User: Which surface of the Paenibacillaceae UPF0102 protein IJ21_21350 does this nanobody cover?

Target: MNNEYGRMPSALSRRHVTGRKGEQAALEHLERHGYTIIGRNWRCRSGELDLIATEGDRIVFVEVRSRRSVNRFGTPLESVDVRKQLQVRATAQVFLRARGLEHCKIRFDVIAVIIGPGGEIAELKHIEGAF

Starting nanobody: EVQLLESGGGEVQPGGSLRLSCAASGFTFSRSHMSWYRQAPGKQREWVSTIFYHGSTLYAESVKGRFTISRDNAKNTLYLQMSSLRAEDTAVYYCAKARDRNYDLLTGEEDYEYWGQGTLVTVKP

Expert: It covers strands bearing target Thr36, Ile38 and Thr54, plus neighbouring loops and helices. Numbering is sequential along each chain, not an antibody scheme. All structures and outcomes here are computed predictions, not measurements.

User: Binder Phe52, in CDR2, rests against target Thr36, Ile38 and Thr54, while Asp104, in CDR3, grazes target Ile38. Should Phe52His+Asp104Ile keep, gain or lose binding?

Expert: It is predicted to lose heavily, with no reliable binding geometry. Histidine may be too polar for that patch, though either edit could be responsible.

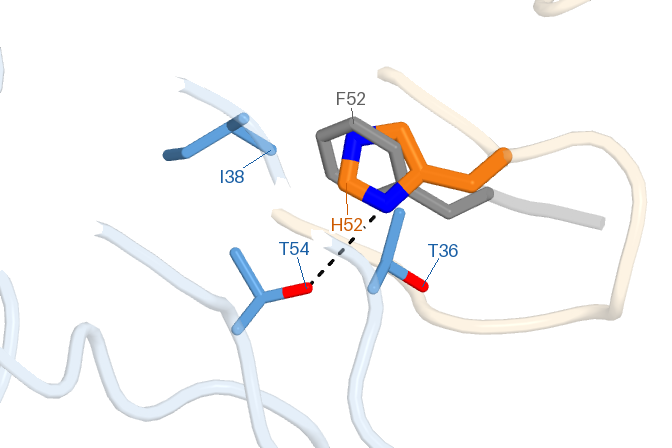
Phe52His beside target Thr36, Ile38 and Thr54, with the old side chain gray, the new orange and target residues blue. Dashes in these pictures mark polar contacts in a single prediction; the discussion ignores those that don't recur across predictions.

User: Binder Asn102 has no stable contact, and Leu105 skims target Ile38. Asn102Lys+Leu105Val would impair recognition. True?

Expert: Not true; predicted recognition improves, and this mutant becomes the parent for further edits. Lys102 brushes target Glu31. Val105 forms a backbone hydrogen bond with target Ile38 and nestles against target Phe95 and Arg99. Binder Lys64 gains contact with target His103 and binder Thr107 hydrogen-bonds to target Arg99, while binder Tyr103 loses its backbone bond to target Gly39. Valine's preference for extended backbones may help, but neither edit is tested alone.

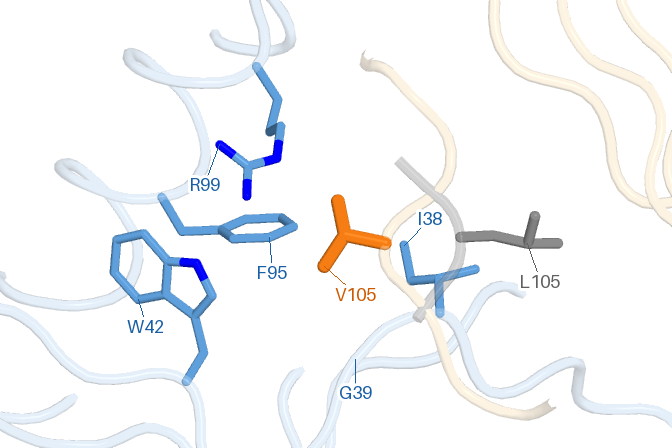
Leu105Val with target Ile38, Phe95 and Arg99.

User: Binder Ser56 hydrogen-bonds to target Thr54 and the Gly56 backbone; Lys102 only brushes target Glu31. Does Ser56Gln+Lys102Met impair binding?

Expert: Yes, predicted binding falls far below the parent's, and no dependable complex emerges. Glutamine may be too long for serine's close-range bonds.

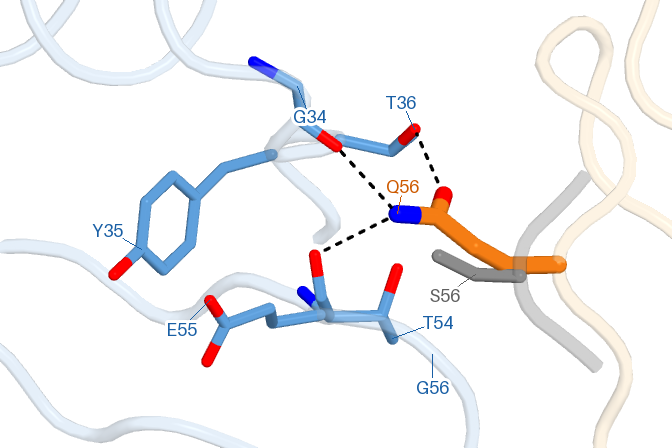
Ser56Gln with target Thr54, Glu55 and Gly56.

User: Binder Tyr103 lies against target Leu27, Ile37 and Arg40 and hydrogen-bonds to Glu31. Binder Leu106 grazes target Ile38. What is expected of Tyr103Asn+Leu106Val?

Expert: A large predicted loss, with no clear placement. Asparagine probably cannot replace the ring's broad packing surface.

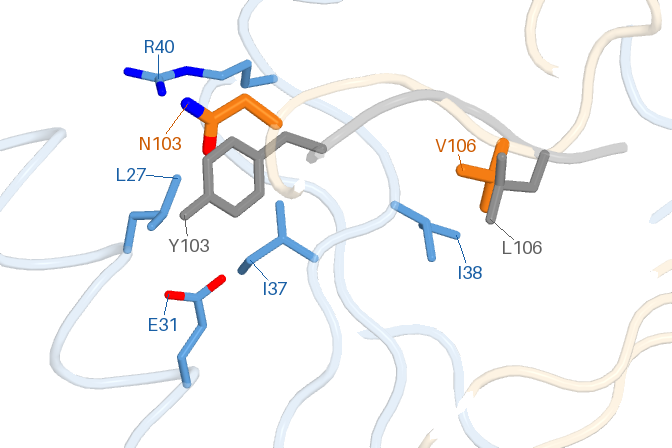
Tyr103Asn+Leu106Val with target Leu27, Glu31, Ile37, Ile38 and Arg40.

User: Binder His54 lightly touches target Glu31 and Gly34 through Thr36, and Ser56 bonds to target Thr54 and Gly56. Is it true that His54Pro+Ser56Asn would impair recognition?

Expert: True, and severely in the prediction, which leaves the contacts unresolved. Proline could distort CDR2, or asparagine could crowd serine's site.

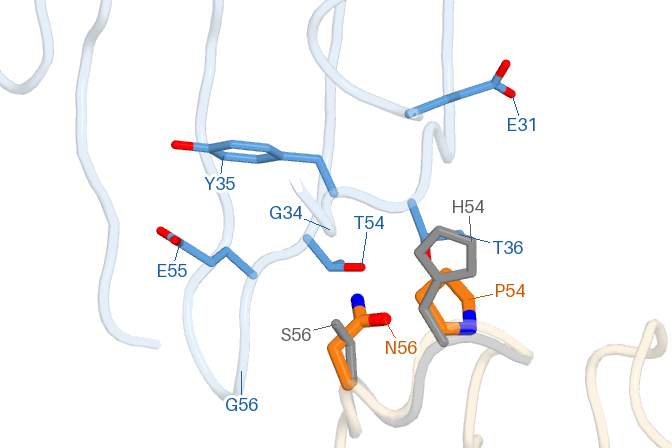
His54Pro+Ser56Asn laid onto the parent's pose, near target Glu31, Gly34, Thr54 and Gly56.

User: Binder Phe52 covers target Thr36, Ile38 and Thr54, and Tyr59 bonds through its backbone to target His103. Does Phe52Ile+Tyr59Ser weaken binding?

Expert: Yes, modelled binding is far worse, without a trustworthy docking position. Serine could still make a backbone bond, so losing Phe52's flat ring seems the likelier cause.

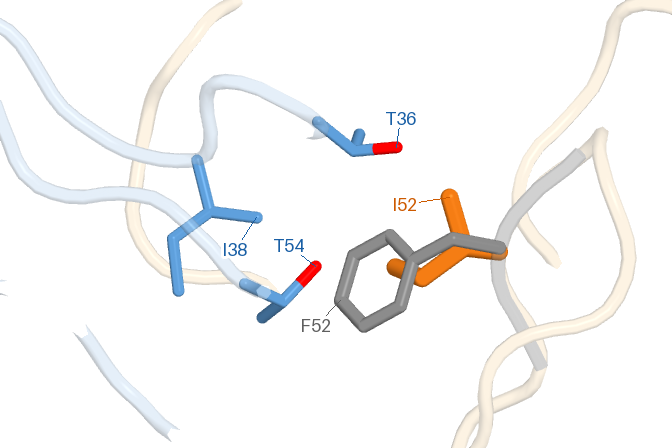
Phe52Ile with target Thr36, Ile38 and Thr54.

User: Phe52Trp+Val105Leu enlarges that same ring and replaces the valine touching target Ile38, Phe95 and Arg99. Is binding kept, gained or lost?

Expert: Much is expected to be lost, and the binder has no settled position. The starting design docks with Leu105, so suspicion falls on tryptophan's bulk.

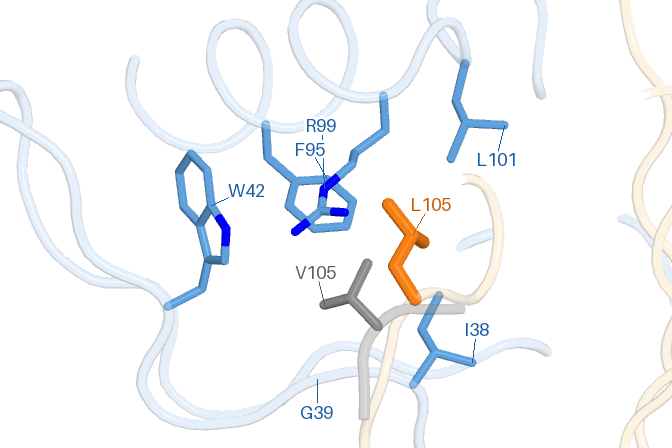
Val105Leu with target Ile38, Phe95 and Arg99.

User: Phe52Ser+Leu106Met changes the ring resting on target Ile38 and the leucine skimming it. Recognition would suffer. True?

Expert: True; computed recognition drops sharply, with no credible arrangement. Serine would probably leave much of Phe52's patch uncovered, though methionine may contribute.

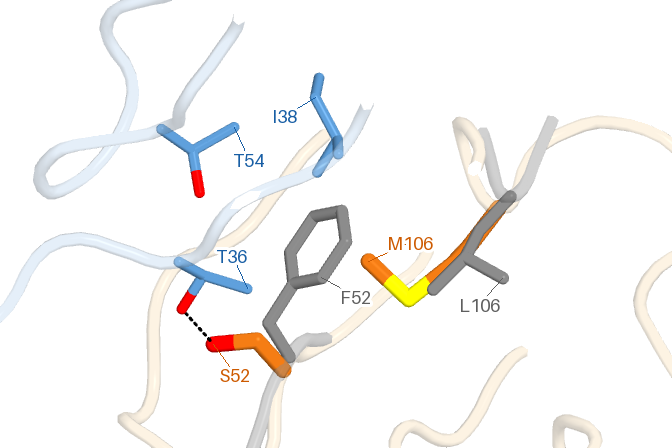
Phe52Ser+Leu106Met with target Thr36, Ile38 and Thr54.

User: Binder Ser56 and Tyr103 hydrogen-bond to target Thr54 and Glu31, respectively. Does Ser56Asp+Tyr103Phe impair binding?

Expert: Yes, greatly, according to the prediction, and new contacts cannot be assigned. Phenylalanine keeps the ring but lacks the hydroxyl, while aspartate brings negative charge near target Glu55. Either could hurt.

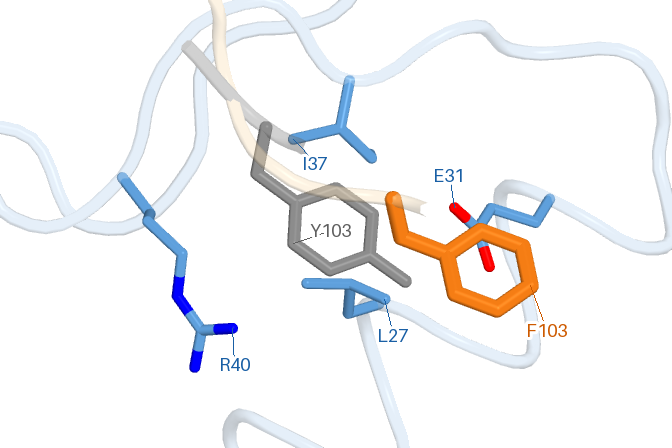
Tyr103Phe laid onto the parent's pose, with target Leu27, Glu31, Ile37 and Arg40.

User: Binder His54 grazes the target around Gly34, while Val105 contacts target Ile38, Phe95 and Arg99. Should His54Met+Val105Trp keep, gain or lose binding?

Expert: A large gain is predicted, making this mutant the parent. Met54 settles against target Gly34 and Trp105 against target Ile38. Valine's backbone bond and its packing with target Phe95 and Arg99 disappear, as do binder Leu58's contact with target Thr54 and binder Lys64's with target His103. Better nonpolar coverage may outweigh those losses, but the two edits' shares are unknown.

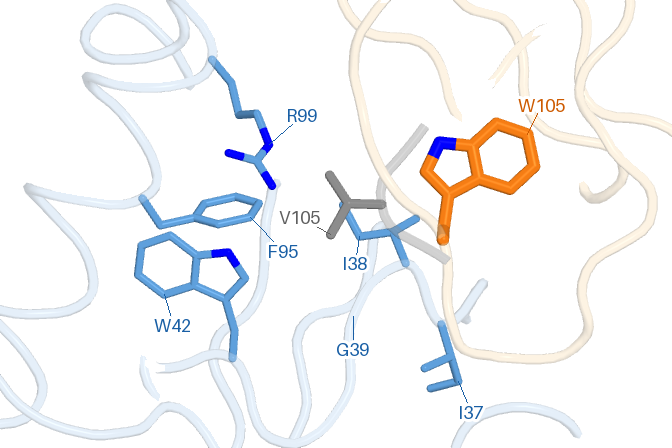
Val105Trp with target Ile38, Trp42, Phe95 and Arg99.

User: Binder Tyr53 just reaches target Thr36, and Thr107 just reaches target Arg99. Tyr53Trp+Thr107Asp would impair recognition. True?

Expert: True; predicted recognition is far poorer. Yet Asp107 forms a salt bridge with target Arg99, and Trp53 still skims target Thr36. Binder Ser56 trades contact with target Glu55 for a bond to the Gly56 backbone, and binder Leu58 meets target Leu101. These contacts do not explain the loss.

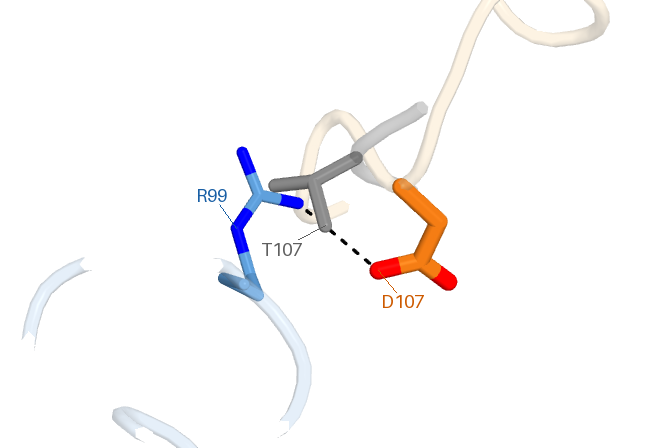
Thr107Asp with target Arg99.

User: In the parent, Ser56 bonds to target Thr54 and sits against Glu55 and Gly56. Binder Tyr103 still engages target Leu27, Glu31, Ile37 and Arg40. Does Ser56Thr+Tyr103Thr impair binding?

Expert: Yes, a steep decline is predicted, with no convincing fit. Both hydroxyls remain, but threonine probably lacks tyrosine's reach, and its extra methyl may crowd position 56.

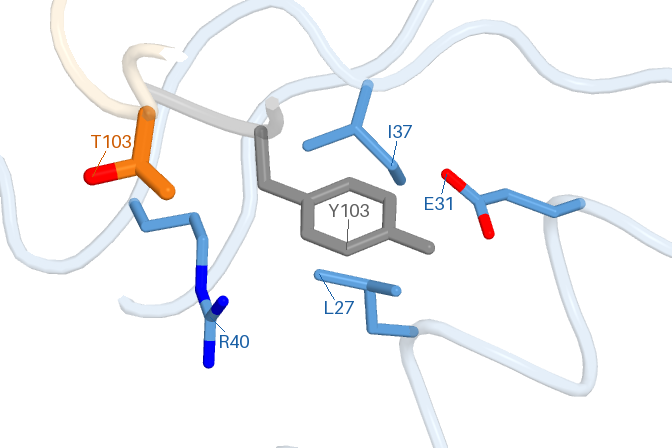
Tyr103Thr with target Leu27, Glu31, Ile37 and Arg40.

User: Ser56Arg+Tyr103Asn replaces those same partners of target Thr54 and Glu31. Is binding likely to hold, rise or fall?

Expert: It is expected to fall a long way, and the placement is uncertain. Arginine may be oversized for one site and asparagine undersized for the other.

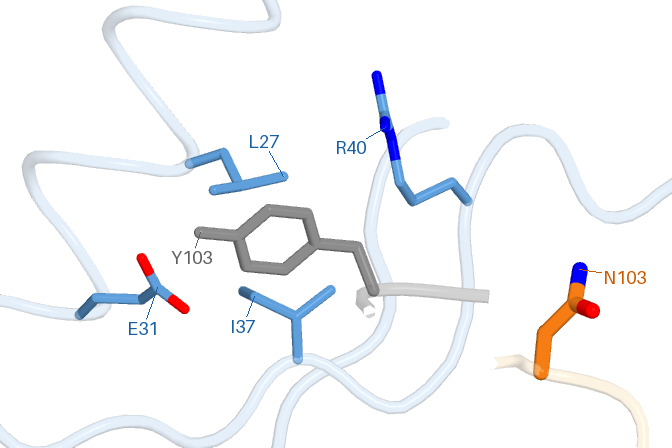
Tyr103Asn laid onto the parent's pose, with target Leu27, Glu31, Ile37 and Arg40.

User: Binder Met54 contacts target Gly34, and Tyr103 spans target Leu27, Glu31, Ile37 and Arg40. Is it true that Met54Asn+Tyr103Val would harm recognition?

Expert: True; modelled recognition is much weaker, with no well-defined complex. Valine offers neither ring nor hydroxyl, and asparagine may give up methionine's nonpolar contact.

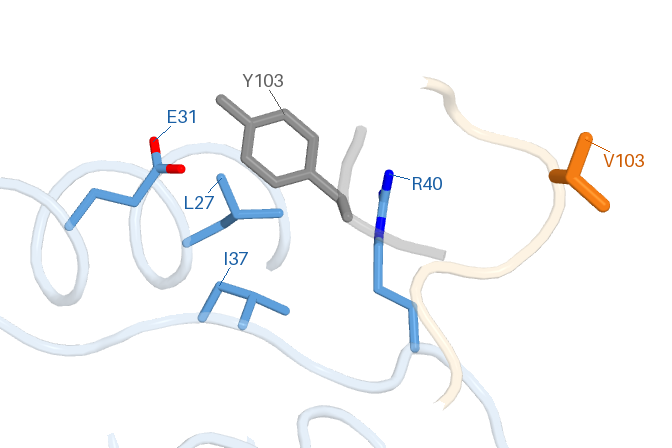
Tyr103Val laid onto the parent's pose, with target Leu27, Glu31, Ile37 and Arg40.

User: Binder Phe52 and Ser56 both touch target Thr54. Does Phe52Arg+Ser56Leu impair binding?

Expert: Yes, the predicted loss is large, and no orientation is reliable. Arginine puts charge over a largely nonpolar patch and leucine's side chain cannot hydrogen-bond, so both are plausible causes.

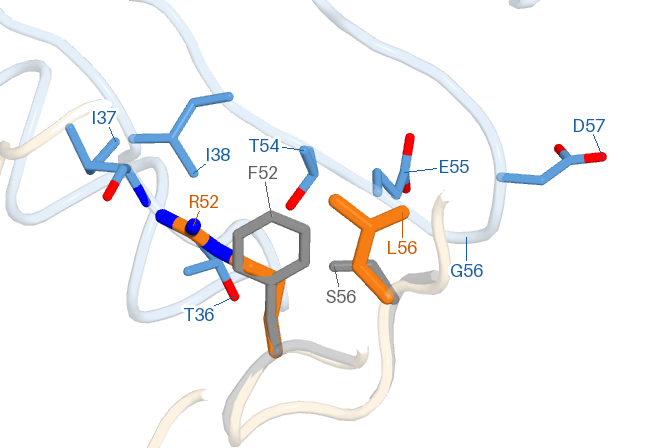
Phe52Arg+Ser56Leu laid onto the parent's pose, with target Thr36, Ile38, Thr54 and Gly56.

User: Which design ranks highest overall?

Expert: The one carrying His54Met+Asn102Lys+Leu105Trp relative to the start. Its predicted binding is far better, although confidence in the interface is only moderate.

Its sequence: EVQLLESGGGEVQPGGSLRLSCAASGFTFSRSHMSWYRQAPGKQREWVSTIFYMGSTLYAESVKGRFTISRDNAKNTLYLQMSSLRAEDTAVYYCAKARDRKYDWLTGEEDYEYWGQGTLVTVKP

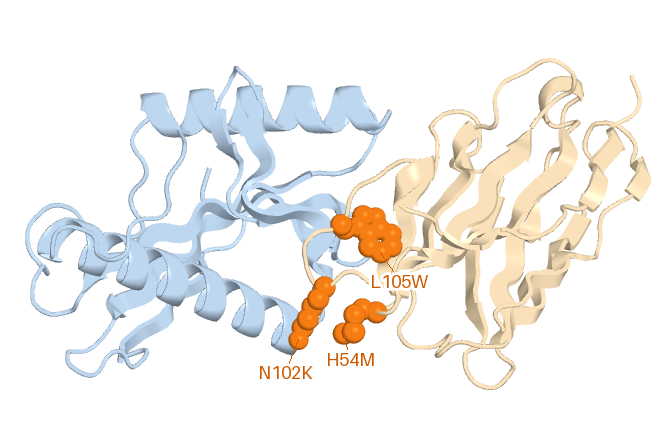
The whole final complex, with the target pale blue, the binder pale orange and side chains that differ from the start as orange spheres.

User: What does this target want from a binder?

Expert: The predictions favor a phenyl ring at binder position 52 over target Thr36, Ile38 and Thr54, a small serine at 56 bonding to target Thr54, and a tyrosine at 103 that covers target Leu27, Ile37 and Arg40 while bonding to Glu31. They also favor binder Met54 and Trp105 together, against target Gly34 and Ile38. Around these, binder Trp47 and Leu58 meet target Leu101 and Ile59, and the binder's backbone bonds to target Gly56 and His103.

The predictions argue against enlarging binder Ser56 or replacing Phe52 or Tyr103. Every such mutant fares far worse, though paired edits leave individual blame uncertain. Nor should an added salt bridge to target Arg99 be assumed to improve a design.